# Side-chain replacements in a minibinder against a YjgF-like protein

A site that combines a leucine-rich helix, a strand carrying polar and charged side chains, and proline-containing loops poses a mixed chemical problem: a binder has to cover nonpolar surface while leaving the neighboring polar groups with partners or access to water. The target here was a YjgF-like protein from leotiomyceta, and the binder was an 86-residue minibinder. All structures and outcomes came from computation, and none was measured in the laboratory.

Target sequence: MANTNNKTKAQFYQPPTPLGSLFQSLGVSHSVRIPLSKTTTWITTSGQPGFHLDKNELVTGGPSSSSSPSHREQISASFDCVEAALKAAGVEQGLAAVHKMTVFLLDMKDDGLVSEVWRERMPEHRPTWITIGAAELALPGMVVEMMADAVVWEE

Starting binder sequence: MRTVALVGFEHGGRTFFALVLINIDIDGNGDVHTRVRIYHVFEQDPDDATEGTLIKDQREIERFRPLLEAAAQPHAEDYVERNYWN

Structure prediction before any mutation:
Amino acid sequence: MANTNNKTKAQFYQPPTPLGSLFQSLGVSHSVRIPLSKTTTWITTSGQPGFHLDKNELVTGGPSSSSSPSHREQISASFDCVEAALKAAGVEQGLAAVHKMTVFLLDMKDDGLVSEVWRERMPEHRPTWITIGAAELALPGMVVEMMADAVVWEE
Amino acid sequence: MRTVALVGFEHGGRTFFALVLINIDIDGNGDVHTRVRIYHVFEQDPDDATEGTLIKDQREIERFRPLLEAAAQPHAEDYVERNYWN
């Protein structure tokens, strides 16, 4: 259920997944739509972990390593979660609508992997971007957390 | 071995889901044993699968531990299959 505040016109969304249910049940949302005008809407997401949306678990592939294939897989899953949060808010273009990516890494050596995954998924799209190293992330085994801002133009 | 997961279980006609850290041990016979660290347990709203109510009663949460460990077992077995030889 979206957390609706009719006085502000913001509408809040969760994807139809257990990760969405987790956020909803903790009292937060995966994404929000904020109308800027009759034809322009700003969407932003919460921070998204690298969860496998079908297995409902943090994506890991073995012992931690800053450049291991398992880190790449978790990064890819975090982008999947961002895309799910955008689509839950009606952003059918998914990552293509993103104008800013904000990325937190436990180890900045993984920044190259983030760039590689983005370029594979979105070879033509160049949003604004920040990647920051974090001292900790919310759960054991997390190597990445991301959020996105998107703007859509309708009619 | 450890992994974070969302696991679900049913009890008394009610549906629950939980965020857990699954601690995975493999014994000398190759059998997978699980213990869980429980972060949150929610009762799912029967009318809205995306809504849950946080269970705050620690005694109730502890009564759920065997159910959570049973629900975690398939996750743990699949995790071991993917990652045993790392």
């Amino acid at each position: 259920m979206a957390n609706t505040n009719n006085k502000t016109k913001a509408q809040f969304y969760q994807p139809p997944t257990p990760l969405g249910s987790l956020f909803q049940s903790l009292g937060v949302s995966h994404s929000v739509r904020i109308p800027l005008s009759k034809t322009t809407t700003w969407i932003t997401t919460s921070g998204q972990p690298g969860f496998h949306l079908d297995k409902n678990e943090l994506v890991t592939g073995g012992p931690s390593s800053s450049s291991s294939p398992s880190h790449r897989e978790q990064i890819s899953a975090s982008f999947d979660c961002v895309e799910a949060a955008l689509k839950a808010a009606g952003v059918e273009q998914g990552l293509a609508a993103v104008h800013k990516m904000t990325v937190f890494l436990l180890d900045m050596k993984d920044d190259g992997l983030v760039s590689e995954v983005w370029r594979e998924r979105m070879p033509e799209h160049r949003p604004t971007w920040i990647t920051i190293g974090a001292a900790e992330l919310a759960l054991p085994g997390m190597v990445v957390e991301m959020m996105a801002d998107a703007v859509v133009w309708e009619e | 071995m450890r992994t974070v997961a969302l696991v679900g279980f049913e009890h008394g006609g009610r549906t629950f889901f939980a965020l857990v850290l699954i601690n995975i041990d493999i014994d000398g016979n190759g059998d997978v044993h699980t213990r869980v660290r429980i972060y949150h347990v929610f009762e799912q709203d029967p009318d809205d699968a995306t809504e849950g109510t946080l269970i705050k009663d620690q005694r109730e949460i502890e009564r759920f531990r065997p159910l959570l460990e049973a629900a975690a077992q398939p996750h743990a077995e699949d995790y071991v299959e993917r990652n045993y030889w790392n």

Each trial made one replacement in the template, meaning the highest-ranked design at that point, and was judged against it.

## The binder's first and second strands

In trial 1, R2K in the binder's first strand was predicted to be tolerated, and the template stayed as it was. Neither arginine nor lysine kept a lasting contact with the target. The replacement preserved the positive charge and apparently had no interaction to disturb.

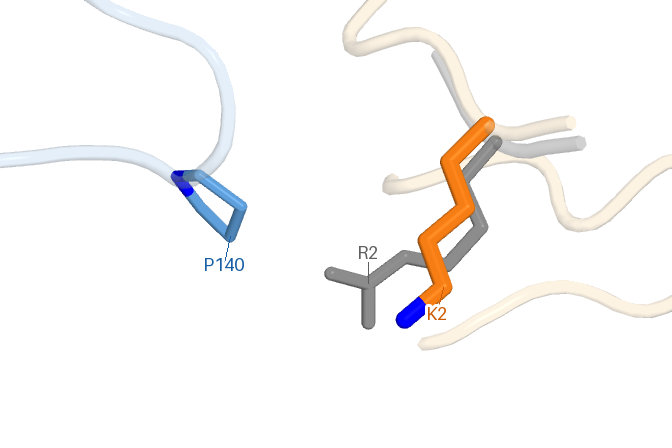
R2K near target P140, with the old side chain in gray, the new one in orange and the target in blue. Here and below, any dashes link polar atoms that lie close in one sampled model; a bond that most other predictions lack is treated as absent in the text.

Computed binding went down in trial 2, with L19S in the second strand, so leucine was retained. Binder L19 had rested against target L22 and L139, whereas serine only grazed L22. A short polar side chain probably left these nonpolar residues poorly covered, and a new hydrogen bond from binder Y79 to the backbone of target G61 did not compensate.

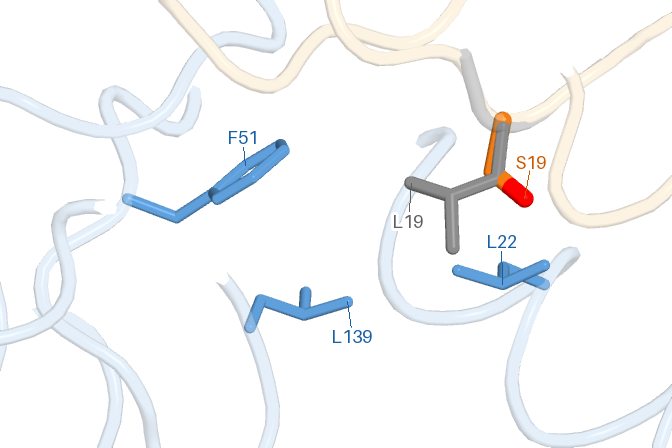
L19S with target L22, F51 and L139.

## The binder loop and positions beyond it

Trial 3, T50S in the loop before the fourth strand, was predicted to be advantageous, and this variant became the template. Threonine had made only glancing contact with target S21, Q24 and S25, while serine lay against target Q14.

Contacts along the target helix also shifted. Binder F17 moved from target S21 to P18, binder F42 exchanged target L26 for S21, and binder H40 gained target L22. The backbone of binder G52 lost its hydrogen bond to target S25. Removing threonine's methyl group may have let the loop and nearby strands settle differently against the helix.

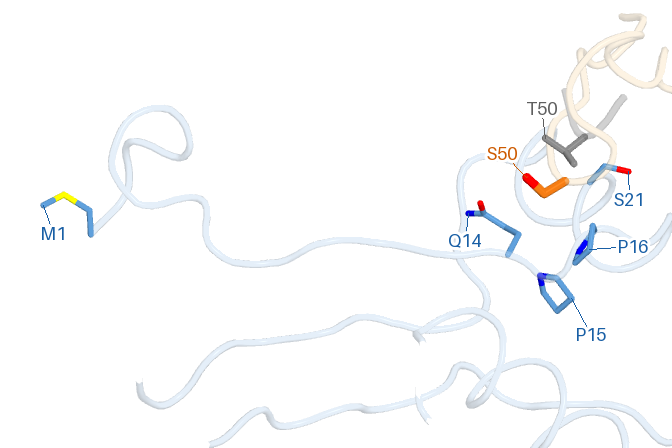
T50S with target Q14, P15, P16 and S21.

With T53Y in the fourth strand, trial 4 ranked about level with the template and was not carried forward. Both threonine and tyrosine merely brushed target S25, so the larger aromatic side chain found no additional surface to cover.

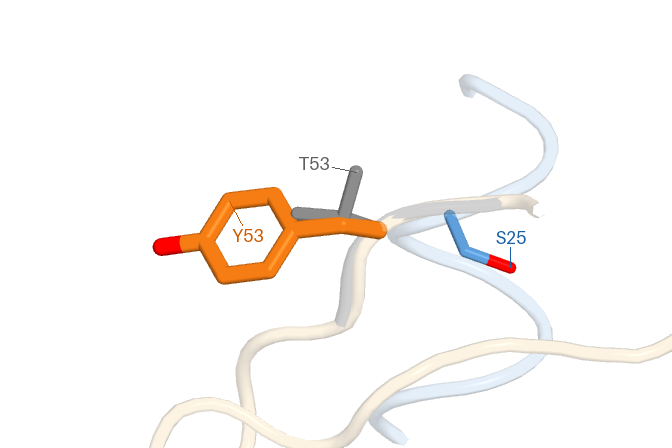
T53Y beside target S25.

The F64L variant of trial 5 scored below the template. Neither side chain at this position in the binder's helix held a contact with the target, so direct interactions did not explain the result. Elsewhere, binder F17 returned from target P18 to S21, and binder V4 and H40 lost target L58 and L22, respectively. Binder F42 regained target L26, and the bond from binder G52 to target S25 re-formed. Phenylalanine may have supported the interface indirectly, through the binder's own fold.

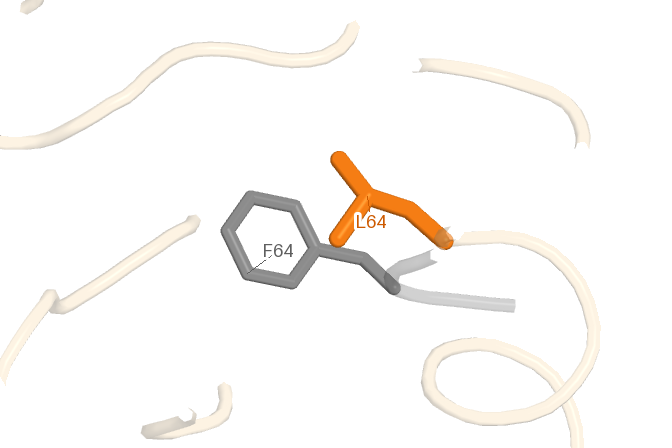
F64L, with no target residue near enough to be drawn.

## The paired strand and its flanking contacts

Trial 6 placed L6I in the first strand and ranked lower than the template. Like leucine, isoleucine sat among target P18, L19, L22 and F51 and paired through its backbone with target N56. However, binder F17, H40, F42 and G52 reverted to the helix contacts seen before T50S. Isoleucine branches closer to the backbone than leucine does, and that shape may have changed how the binder was seated despite the unchanged local partners.

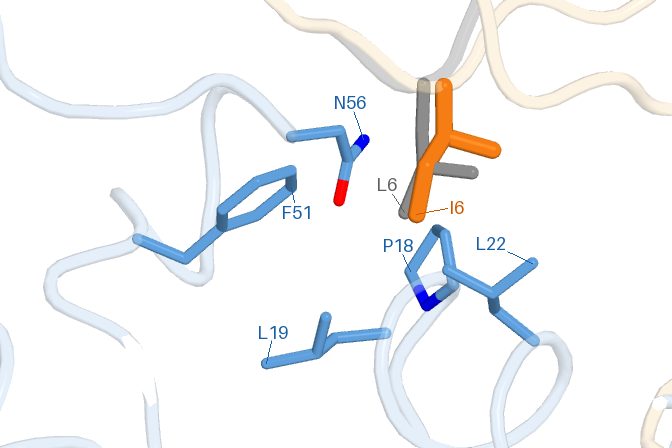
L6I among target P18, L19, L22, F51 and N56.

Back in the binder loop, S50N was predicted to be strongly damaging in trial 7. Asparagine gave up serine's contact with target Q14 and formed a hydrogen bond to target S21, and the helix contacts again returned to their starting arrangement. An exposed hydrogen bond often contributes little because it replaces bonds to water, and this one may have come at the cost of a better overall fit.

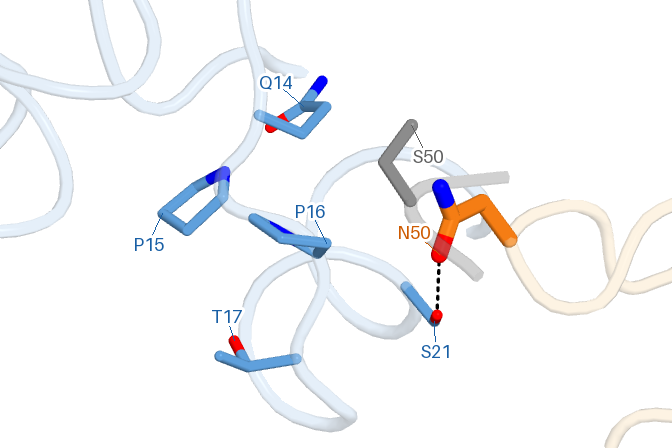
S50N with target Q14, P15, P16, T17 and S21.

In trial 8, S50Y scored far below the template, which kept its serine. Tyrosine lay against target P16, T17 and S21 in place of Q14. Binder F17, H40 and F42 lost target P18, L22 and S21, respectively, although the earlier contacts with target L26 and S25 returned. Since threonine, asparagine and tyrosine all ranked below serine, small size seemed to matter more here than additional local contacts.

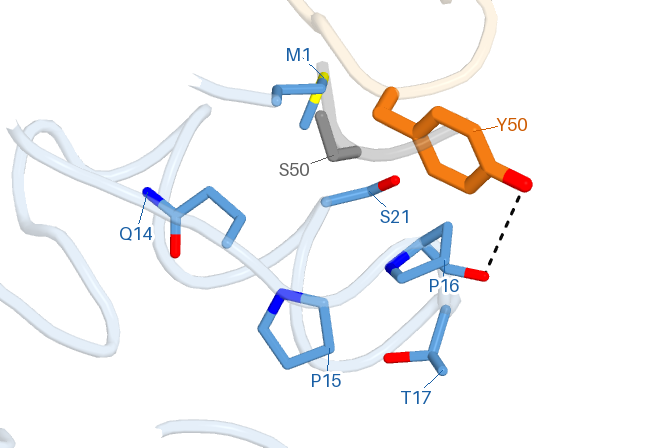
S50Y alongside target Q14, P15, P16, T17 and S21.

Trial 9 introduced L21I in the second strand, and computed binding went down sharply. Leucine had only skimmed target P140, while isoleucine made fuller contact with it. Among other shifts, binder V4 lost target L139, binder H40 lost target L22, and binder F17 moved from target P18 to S21. Branching near the backbone may have disturbed the seating of the binder's sheet, at a cost well beyond the local gain.

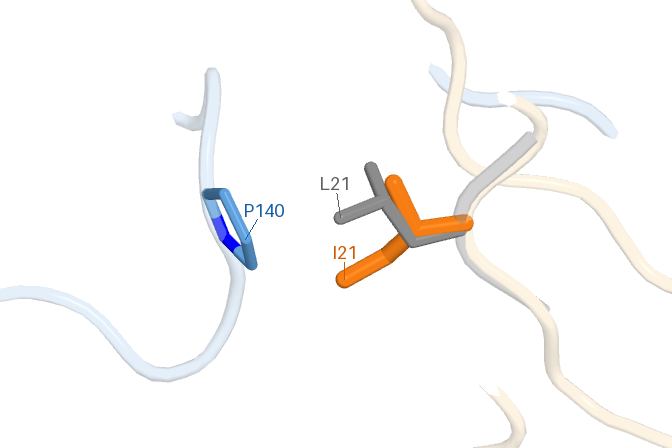
L21I next to target P140.

The first-strand replacement L6Y ranked far lower than the template in trial 10. Tyrosine kept leucine's nonpolar partners and backbone hydrogen bond, and added a contact with target N56, while binder L19 gained target F51. No lost contact accounted for the outcome. One possibility was that the bulky ring and its hydroxyl group fitted poorly into a nonpolar space suited to leucine.

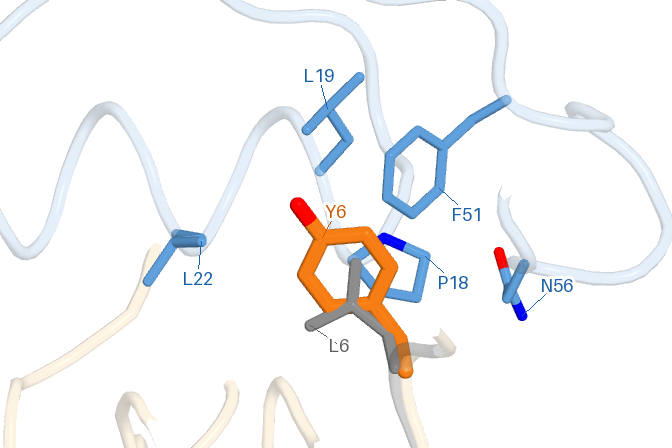
L6Y with target P18, L19, L22, F51 and N56.

In trial 11, A5P at the adjacent binder position was predicted to be severely damaging. Alanine had rested against target E57, but the proline variant could not be placed reliably on the target, so its contacts were unknown. In the template, the flanking binder residues V4 and L6 formed backbone hydrogen bonds with target L58 and N56. Proline lacks an amide hydrogen and restricts backbone geometry, so it probably distorted the strand that made this pairing.

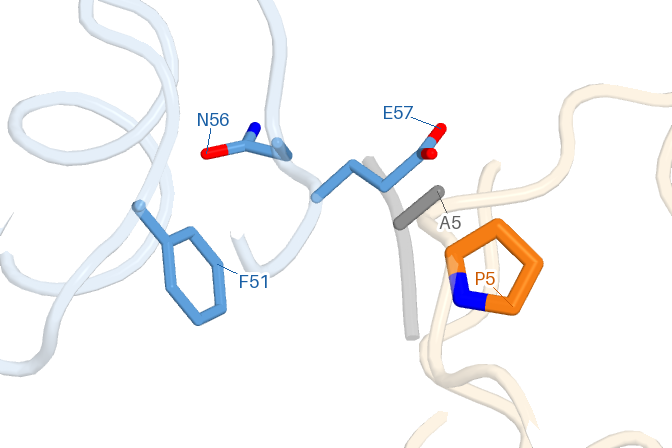
A5P with target F51, N56 and E57.

## The binder helix and loop at the edges of the site

Computed binding was essentially unchanged by H75Y in trial 12, and the template kept histidine. From the binder's helix, both side chains lay against target E57 and formed a hydrogen bond with it. Each offered a flat ring and a hydrogen-bond donor to the carboxylate, which probably made them interchangeable here.

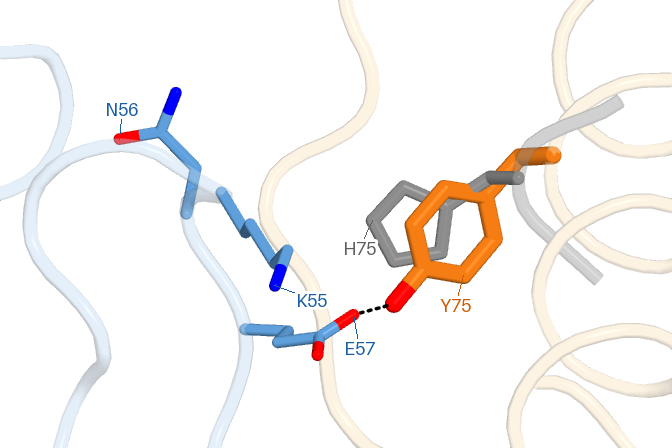
H75Y near target K55, N56 and E57.

Trial 13, A49I in the binder loop, scored below the template. Alanine had fitted against target P16, whereas isoleucine lost that contact and only just reached target S21. Binder F17, H40 and F42 reverted to their starting helix contacts, and a new hydrogen bond from binder T3 to the backbone of target L58 did not offset the changes. The larger side chain may have kept the loop from approaching the target proline.

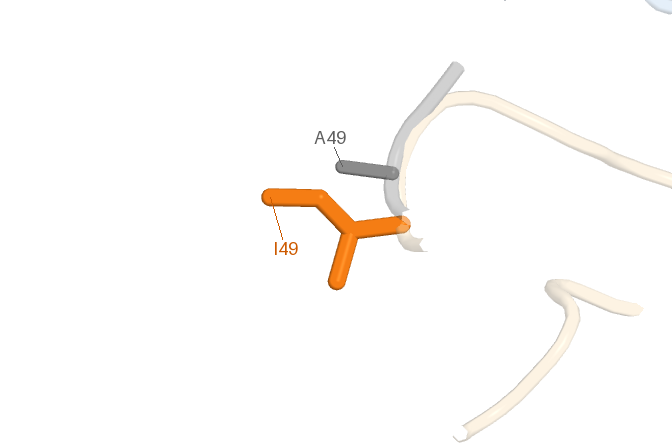
A49I, with the old binder superimposed on the new pose and no target residue close enough to be drawn.

In trial 14, Y79W in the binder's helix ranked higher and became the template. Tyrosine had formed hydrogen bonds with target T60 and the backbone of target G61. Tryptophan made neither, and had only light contact with target E57, T60, G61 and G62. These contacts did not explain the gain, although the larger ring might have fitted better against the binder itself.

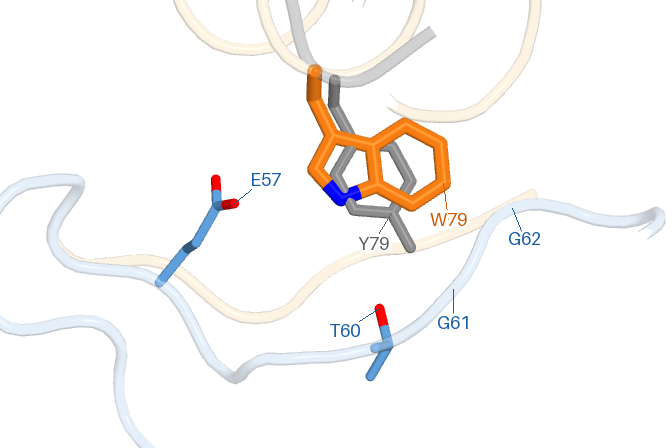
Y79W with target E57, T60, G61 and G62.

## The nonpolar patch beside the paired strand

Trial 15 made the replacement L6E, and computed binding fell far below that of the new template. Glutamate kept the backbone pairing with target N56 and added a contact and a hydrogen bond to that residue, but lost target P18, L19, L22 and F51. Binder F17, F42 and A49 also lost target P18, S21 and P16, respectively, while new contacts formed with target S25, L26 and P140. Burying a carboxylate among nonpolar groups is costly, which probably explained why glutamate left the patch that leucine had covered. The replacement was not kept.

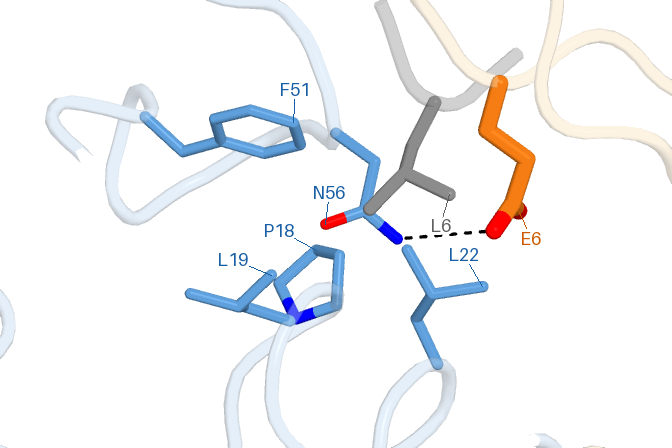
L6E with target P18, L19, L22, F51 and N56.

## The interface as a whole

The highest-ranked design was that of trial 14, which carried T50S and Y79W. It scored far above the starting design, and its interface was predicted with confidence.

Final binder sequence: MRTVALVGFEHGGRTFFALVLINIDIDGNGDVHTRVRIYHVFEQDPDDASEGTLIKDQREIERFRPLLEAAAQPHAEDWVERNYWN

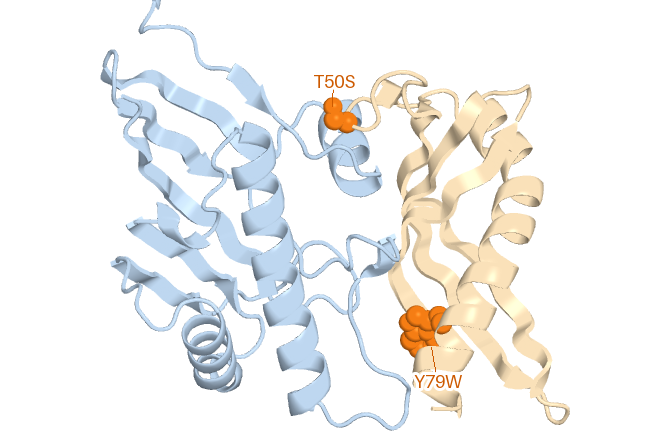
The whole final complex, with the target in pale blue, the binder in pale orange and the side chains that differ from the start as orange spheres.

The predictions favored a binder strand paired with target N56 and L58 through the backbones of binder L6 and V4, with alanine rather than proline between them. Around this pairing, they favored leucine at binder positions 6, 19 and 21, facing the nonpolar surface formed by target P18, L19, L22, F51, L139 and P140. Shape appeared to matter as well as hydrophobicity, since even isoleucine ranked lower at positions 6 and 21. Binder F17 and F42 covered the target helix, binder E51 hydrogen-bonded to target Q24, and binder R82 formed a salt bridge with target E57, although none of these was tested by replacement.

At the edges, the predictions favored small residues in the binder loop, with A49 against target P16 and S50 against target Q14. In the binder's helix, they preferred phenylalanine at position 64 and tryptophan at 79, and accepted histidine or tyrosine at 75 as a partner for target E57. The features to avoid, by the same predictions, were proline in the paired strand, a charged or bulky aromatic residue at position 6, a small polar residue at 19, branching near the backbone at 6 or 21, and larger side chains at 49 and 50.